An antibody Fv against a TehB-like domain, mutation by mutation

We start with an antibody Fv resting against a mostly helical face of its target, a tellurite resistance methyltransferase TehB-like domain-containing protein from Gammaproteobacteria. Every structure and binding outcome here is computed, and none is measured.

Target sequence: MAEHVESPPAPAQLLEQFLPQLLATVELGEFVDLACGAGQNGLLLAQHGARVCFADRNEEALQRCQTAIERLPTAQQVGIRERVRYWPVDLEVEGENPLAGQSFAAVLVFRYLHRPLIPFLKQTIKPGGLLVYETFTVANRQFGRPNNERFLLQPGELGSWFADWQILHSEELLEQQPVPRAVAQLVARKPG

Starting design: VH: QVQLQQPGAELVKPGASVKVSCKASGYTFTSRPMYWVKQRPGQGLEWIGRIYPDDGDTNYNQKFKGKATLTVDKSSSTAYMQLSSLTSEDSAVYYCAIYKLLTWLVMGYWGQGTSVTVSS VL: DIVMTQSQKFMSTSVGDRVSVTCKASQNINSYLAWYQQKPGQSPKALIYSASKRYSGVPDRFTGSGSGTDFTLTISNVQSEDLAEYFCQQDYSTPLTFGAGTKLELK

Here is the predicted structure of the unmutated complex.
């Protein structure tokens, strides 16, 4: 990632593609943007009326989420401020469920992989709730970073973890723009 | 430790301009906007505007549009406020301030203030 | 613009007393209100955010309350170092606006 900041990152296209399904689950409860970074993904949902938890271990990243909300038109800000929360959390603690006590209508995971978290993701999503997950596969090594297998999905791996869920979307693809990358994408609904 | 350092005083003539600096340290300069506040004796506090250091975007209190111009220098982590066409009504203490992480728009850290005196 | 009114310009008190500083907003601001303390020659110091939440390092004798349009800063067991000016500020929307201040003085 370049150190020069020109503009906030855009929300993920996968998220926009499944926005109608996500918005249909707003009444089920709170959404979470896990390892949210600058918060562009959770912010999209908050702007459409969702209750959103921005979760990241880096408090400066969470501050950037708040700053992004501050830059919205004033009429939007108050409603969104009432619907969002910031959760400084380390998702990689050994021997503990970092999501214990949490229950979400939807979980958004972008550019993040910690395999021990997967069972806890399945637990934390409410029945009928959604998972939207996109991150790098081992094929991404041909394009550079990330190249550590710890952060790279094996072929078919993401879908296999959620095979007992209703699969709305499951793809593994190569993208050339804006930069070359290899990713897996999953949108799945937890059975009722 | 967050610090915002301002010069203590500026003496300027009517009609001139003055540029007040605010050097920031102890946090990521681009993570939150810099706020500027005016305080005249006995008149309380007035928000002038804010600037987002990451891209230089600004938001002004309409009362100060045309009076104040906010800029930043990211390389030196310094924010600037320029006041133009100075009159006696511009004589005041001017603060730079930022909010504490995750406390919304409540200013948790303040500079020591710059006393601008406009006199002929 | 949201007008913040502190109706008392001065309040006299004694060490050990309980004093309440009030602030009224011209419209509903939910709980989006802060209290600042300012001593002569010093910059403001934030005491309370979100109407009732205390900043780290602020003594327990400072409590904030209220929501909507009516807000109160209560100082229990007033100490000599509490002699200062107190300002409310709304952070509901820009432009951010402040009350005119209330000076707390010893009898």

Numbering is sequential along each chain. Heavy-chain Arg32 forms a salt bridge with target Glu60, while heavy-chain Asp54 and Asp55 pair with target Arg71. CDR-H3 lies across target Gln63, Gln66 and Glu70, and the light chain meets target Val78, Arg81 and Glu82.

Trial 1 pairs heavy-chain W104I with light-chain Y32M, and computed binding goes down sharply. The tryptophan, in CDR-H3, covers target Gln66, Ile69, Glu70 and Arg81; the tyrosine, in CDR-L1, rests on target Arg81 and hydrogen-bonds to Glu82. The variant cannot be placed reliably, so we cannot say what their replacements do.

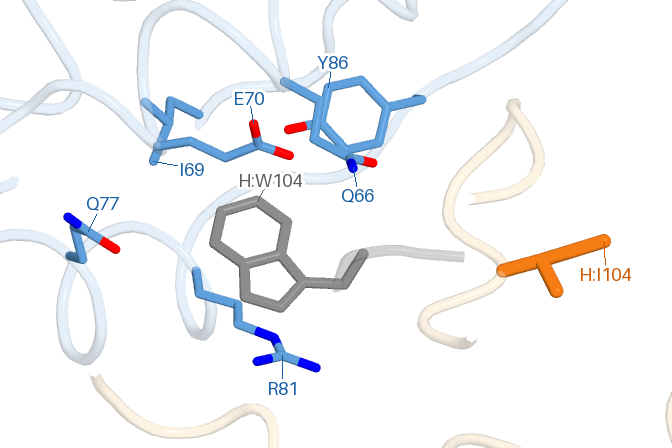
Heavy-chain W104I, overlaid on the earlier pose near target Gln66, Ile69 and Arg81, with the old side chain gray, the new one orange and target residues blue. Each close-up shows one of several predicted models, with close polar atoms joined by dashes; the description keeps to bonds found in a majority of the models.

In trial 2, heavy-chain Y52L, Y99F and L105D make the modelled interaction much weaker, leaving no dependable pose. In the running best, heavy-chain Tyr52 lies against target Thr67 and Arg71, and heavy-chain Tyr99 hydrogen-bonds to target Gln63, Thr67 and Glu70. Heavy-chain Leu105 touches that same glutamate, so an aspartate there may be repelled.

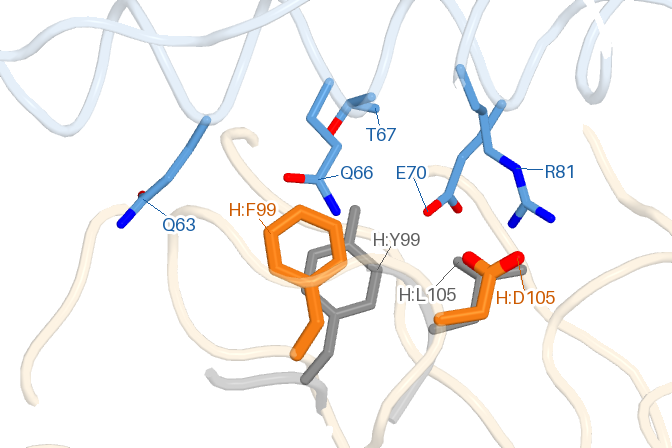
Heavy-chain Y99F and L105D, with target Gln63, Thr67 and Glu70.

Trial 3 combines heavy-chain Y99F with light-chain N30L, D91G and Y92R, and computed binding is about unchanged. Phenylalanine loses the tyrosine's hydrogen bonds but still lies along the helix. The light chain gives up its hydrogen bond to target Glu82 and its salt bridge to Arg81, though its new arginine adds a backbone bond to the latter. Those polar contacts seem dispensable in this combination. We keep the starting design.

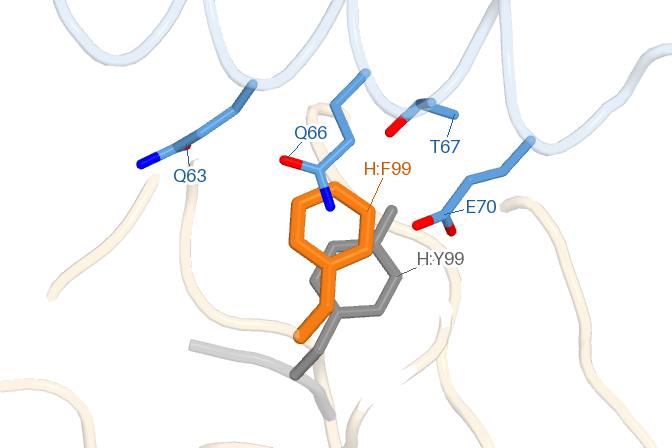
Heavy-chain Y99F beside target Gln66, Thr67 and Glu70.

Trial 4, with heavy-chain S31Y, W104I and L105N plus light-chain Y32M, outperforms the start in silico. The new CDR-H1 tyrosine trades serine's hydrogen bond to target Glu60 for packing against Glu60 and Arg64. Isoleucine covers the tryptophan's patch, asparagine hydrogen-bonds to target Gln77, and the flexible methionine spans target Val78, Arg81 and Glu82. Notice that both mutations from trial 1 are here, so S31Y, L105N or the two together change how that pair fares. This becomes the running best.

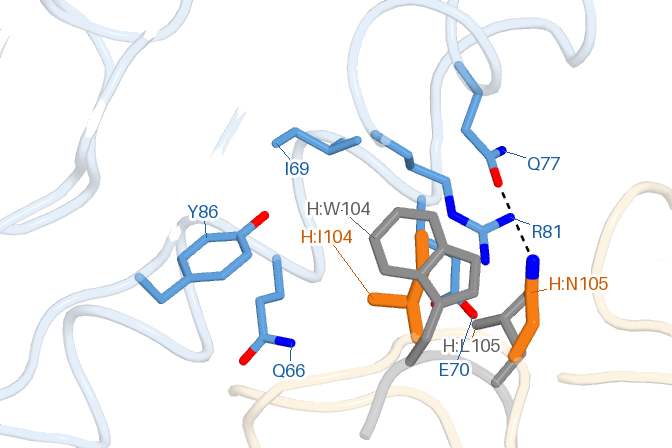
Heavy-chain W104I and L105N among target Ile69, Glu70, Gln77 and Arg81.

With heavy-chain Y31S and Y99T in trial 5, the modelled interaction holds roughly steady. Serine recovers its hydrogen bond to target Glu60, and threonine bonds to target Gln63 while losing the tyrosine's hold on Thr67. New polar contacts may offset lost packing. Neither mutation is kept.

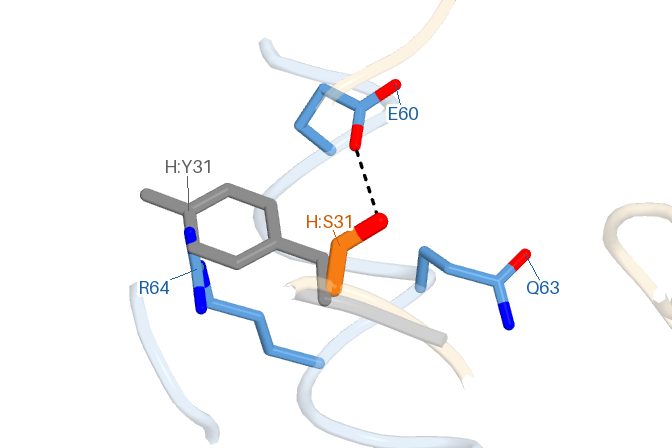
Heavy-chain Y31S near target Glu60 and Arg64.

Trial 6 brings heavy-chain P33G and L101R, and computed binding goes down. Glycine loses the proline's contact with target Thr67 and may loosen CDR-H1. Arginine leaves the leucine's place by target Glu59 and Leu62 to form a salt bridge with Glu70, which apparently does not make up for the losses.

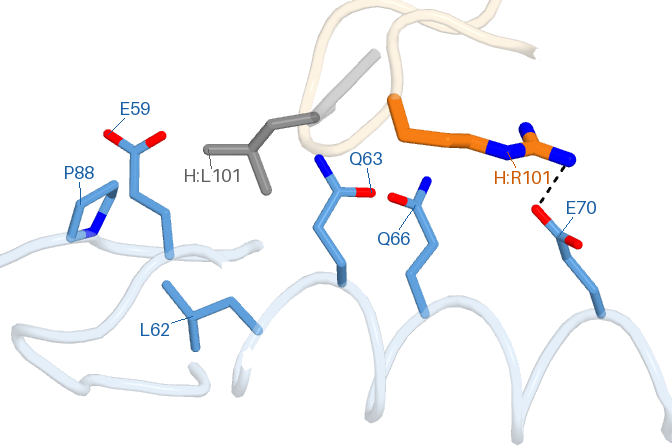
Heavy-chain L101R with target Glu59, Leu62, Gln66 and Glu70.

Heavy-chain Y31E and Y35R join light-chain S93D in trial 7, which underperforms badly in silico. The arginine turns a hydrogen bond to target Glu70 into a salt bridge, and the aspartate settles against target Thr74. The glutamate pairs with target Arg64 but also sits close to Glu60, so like-charge repulsion is one plausible cost.

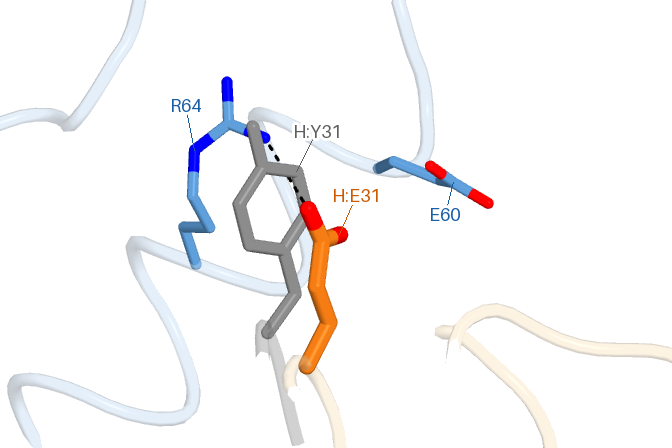
Heavy-chain Y31E beside target Glu60 and Arg64.

Trial 8 makes heavy-chain D57I, Y99T and G108A, and the modelled interaction gets stronger. The mutated residues' contacts do not explain this. Isoleucine gives up a salt bridge to target Arg71, threonine only grazes the helix that tyrosine bonds to, and heavy-chain position 108 has no lasting contact either way. However, the backbones of heavy-chain Lys100 and Leu101 gain hydrogen bonds to target Gln66 and Gln63, respectively, so CDR-H3 may be seated better. All three mutations carry forward.

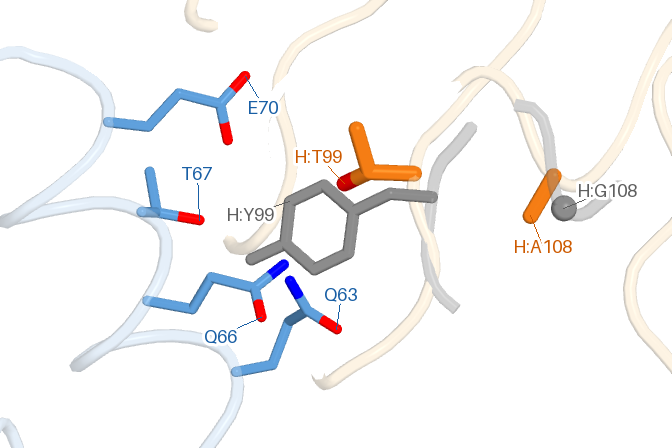
Heavy-chain Y99T and G108A, with target Gln63, Gln66 and Glu70.

In trial 9 we have heavy-chain P33A and T103G, and computed binding goes up. Alanine touches target Glu70 more lightly than proline does, and glycine loses a backbone hydrogen bond to target Gln66. Meanwhile heavy-chain Tyr52 gains packing and a hydrogen bond with target Glu70, perhaps because the smaller residues leave it room. This is now the running best.

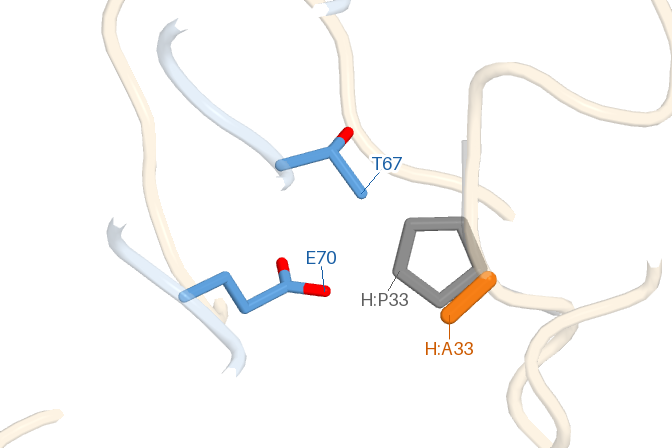
Heavy-chain P33A near target Thr67 and Glu70.

Trial 10, carrying heavy-chain Y27L, R32Q and L101N, underperforms by a wide margin in silico. Beforehand, the tyrosine skims target Glu60, the arginine leans on Gln63, and the leucine fits against Leu62, Gln66 and Tyr86. No trustworthy pose emerges afterward. A polar asparagine may suit that partly hydrophobic patch poorly, but its effect is not isolated.

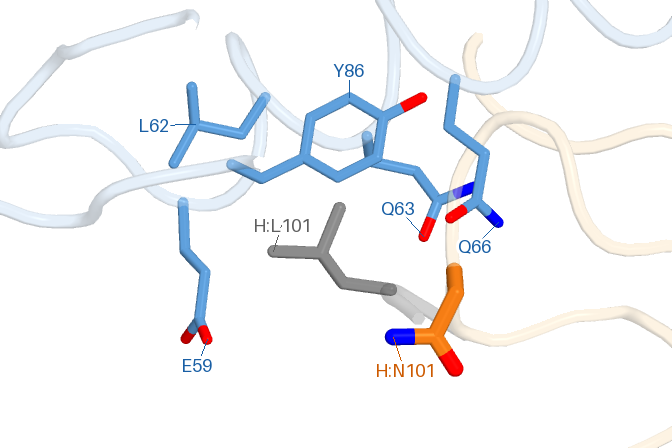
Heavy-chain L101N, overlaid on the earlier pose by target Leu62, Gln66 and Tyr86.

Trial 11 combines heavy-chain Y31N and R50T with light-chain N30Q and S93A. The modelled interaction gets weaker. Asparagine replaces ring packing on target Glu60 with a bond to its backbone, and threonine drops a faint contact with target Glu70. The light chain loses its hydrogen bond to target Glu82 and most of its contact with Thr74. Several small losses may be adding up.

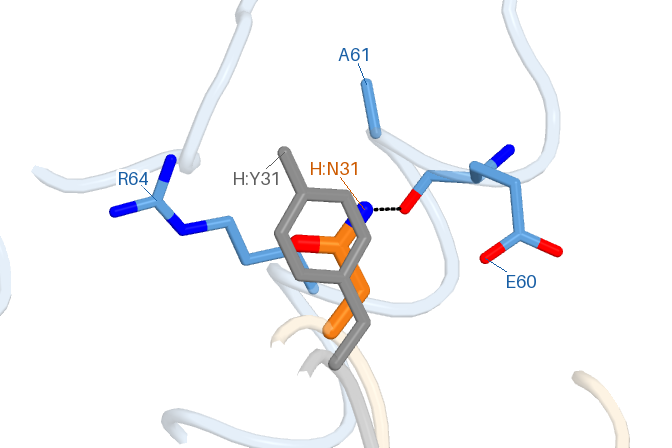
Heavy-chain Y31N with target Glu60, Ala61 and Arg64.

Heavy-chain R50Y, D54E and D55Y, all in CDR-H2, make up trial 12, and computed binding goes down steeply. The original arginine only brushes target Glu70, but both aspartates pair with target Arg71. Lengthening one acid and removing the other could spoil that pairing, though the variant's placement is too uncertain to show it.

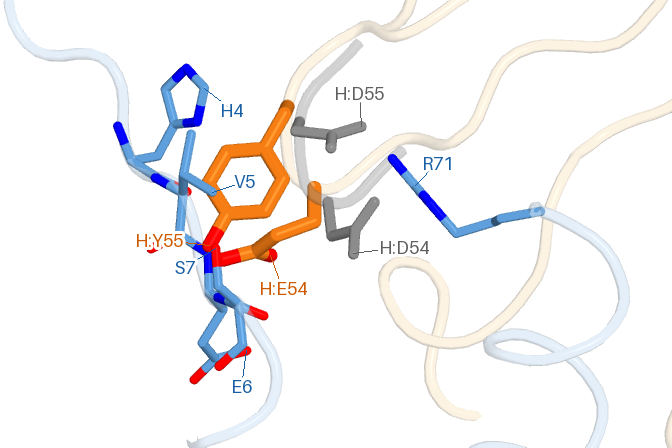
Heavy-chain D54E and D55Y, overlaid on the earlier pose near target His4, Glu6 and Arg71.

For trial 13, heavy-chain Y27Q and Y52I come with light-chain M32I, and the modelled interaction gets far weaker. There is no reliable pose to inspect. Heavy-chain Tyr27 is peripheral, so the likelier costs are losing heavy-chain Tyr52 from target Thr67, Glu70 and Arg71, or putting a branched side chain where methionine stretches over target Arg81.

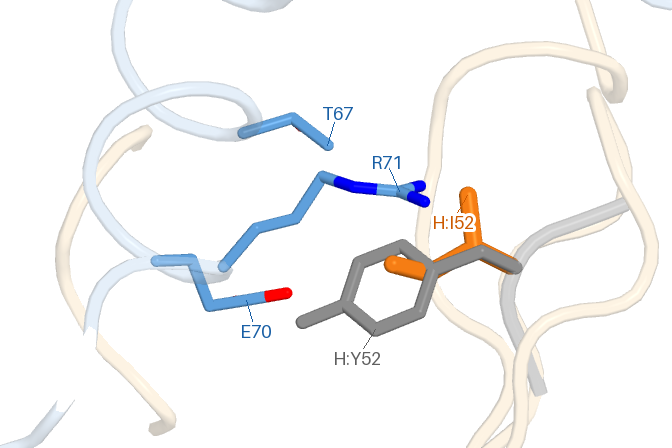
Heavy-chain Y52I, overlaid on the earlier pose beside target Thr67, Glu70 and Arg71.

Trial 14 introduces heavy-chain Y31R and D55N and greatly underperforms in silico, again without a settled pose. Judging from the old contacts, arginine would bring positive charge to where tyrosine packs by target Arg64, and neutral asparagine could not keep the salt bridge to target Arg71. Either could matter.

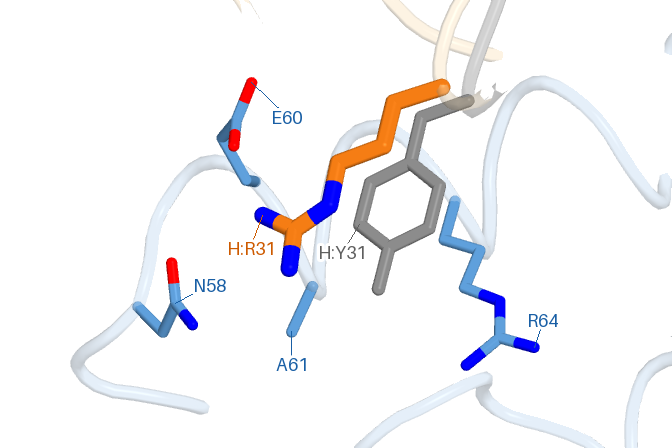
Heavy-chain Y31R, overlaid on the earlier pose near target Glu60 and Arg64.

With heavy-chain G103S and N105S and light-chain M32T, trial 15 sends computed binding far down. Heavy-chain Ser103 regains a backbone bond to target Gln66, but heavy-chain Ser105 loses the hydrogen bond to target Gln77. Threonine scarcely reaches target Arg81, whereas methionine covers Val78, Arg81 and Glu82. Those two replacements may simply be too short.

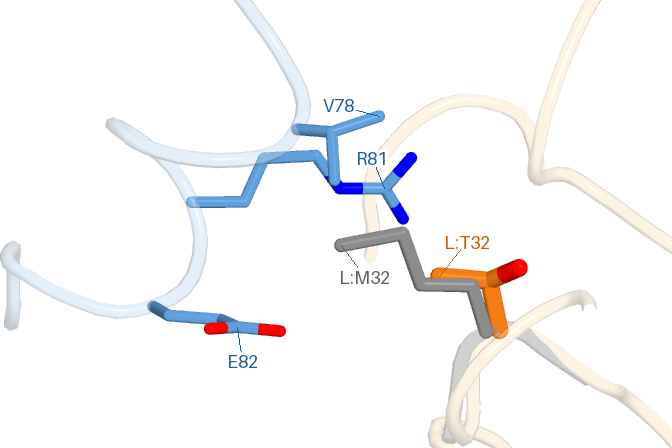
Light-chain M32T with target Val78, Arg81 and Glu82.

Trial 16 takes heavy-chain Y31S, I57D and T99S with light-chain K53S, and the modelled interaction becomes much weaker. The aspartate restores a salt bridge to target Arg71, but the pose shifts. Heavy-chain Ser31 makes only glancing contact, heavy-chain Ser99 loses the bond to target Gln63, and heavy-chain Thr28 lets go of target Glu60. Light-chain position 53 has no stable contact before or after. Since Y31S is tolerated in trial 5, the cost probably depends on the accompanying residues.

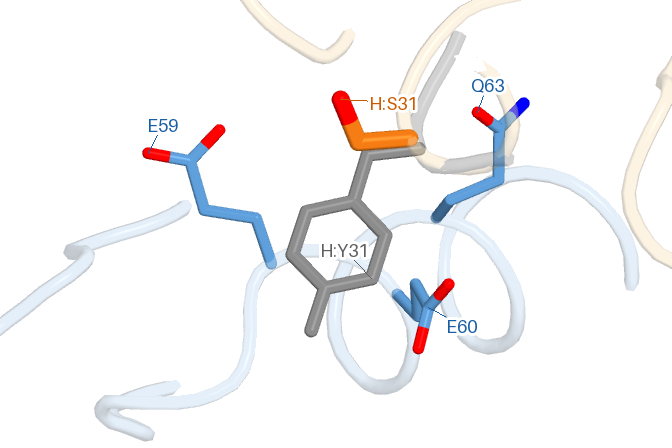
Heavy-chain Y31S, with the old binder overlaid on the new pose near target Glu59, Glu60 and Gln63.

The best design overall is the one from trial 9, which far outperforms the start in silico and has a confidently predicted interface. It carries heavy-chain S31Y, P33A, D57I, Y99T, T103G, W104I, L105N and G108A, plus light-chain Y32M.

Final design: VH: QVQLQQPGAELVKPGASVKVSCKASGYTFTYRAMYWVKQRPGQGLEWIGRIYPDDGITNYNQKFKGKATLTVDKSSSTAYMQLSSLTSEDSAVYYCAITKLLGINVMAYWGQGTSVTVSS VL: DIVMTQSQKFMSTSVGDRVSVTCKASQNINSMLAWYQQKPGQSPKALIYSASKRYSGVPDRFTGSGSGTDFTLTISNVQSEDLAEYFCQQDYSTPLTFGAGTKLELK

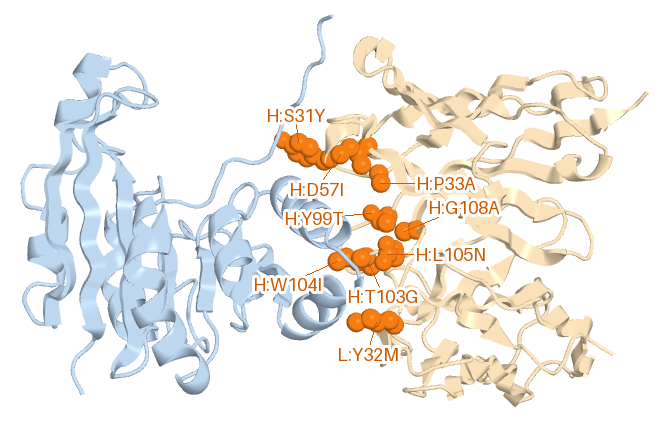
The whole final complex, with the target pale blue, the binder pale orange and side chains that differ from the start as orange spheres.

So what does this target want? Because the mutations come in groups, each preference is an inference. On the heavy chain, the predictions favor tyrosine at 31 against target Glu60 and Arg64, tyrosine at 52 against target Glu70, and aspartates at 54 and 55 for target Arg71. In CDR-H3 they favor hydrophobic side chains at 101 and 104, an asparagine at 105 that reaches target Gln77, and backbone hydrogen bonds to target Gln63 and Gln66. Small residues suit heavy-chain 33 and 103 together. On the light chain, they favor a long, flexible methionine at 32 across target Val78, Arg81 and Glu82, given the heavy-chain mutations it arrives with.

The predictions disfavor combinations that put charge at heavy-chain 31, make heavy-chain 101 polar, remove the ring at heavy-chain 52, disturb the aspartate pair or shorten light-chain 32. They also give little reason to chase extra salt bridges, since designs that gain one can still lose computed binding.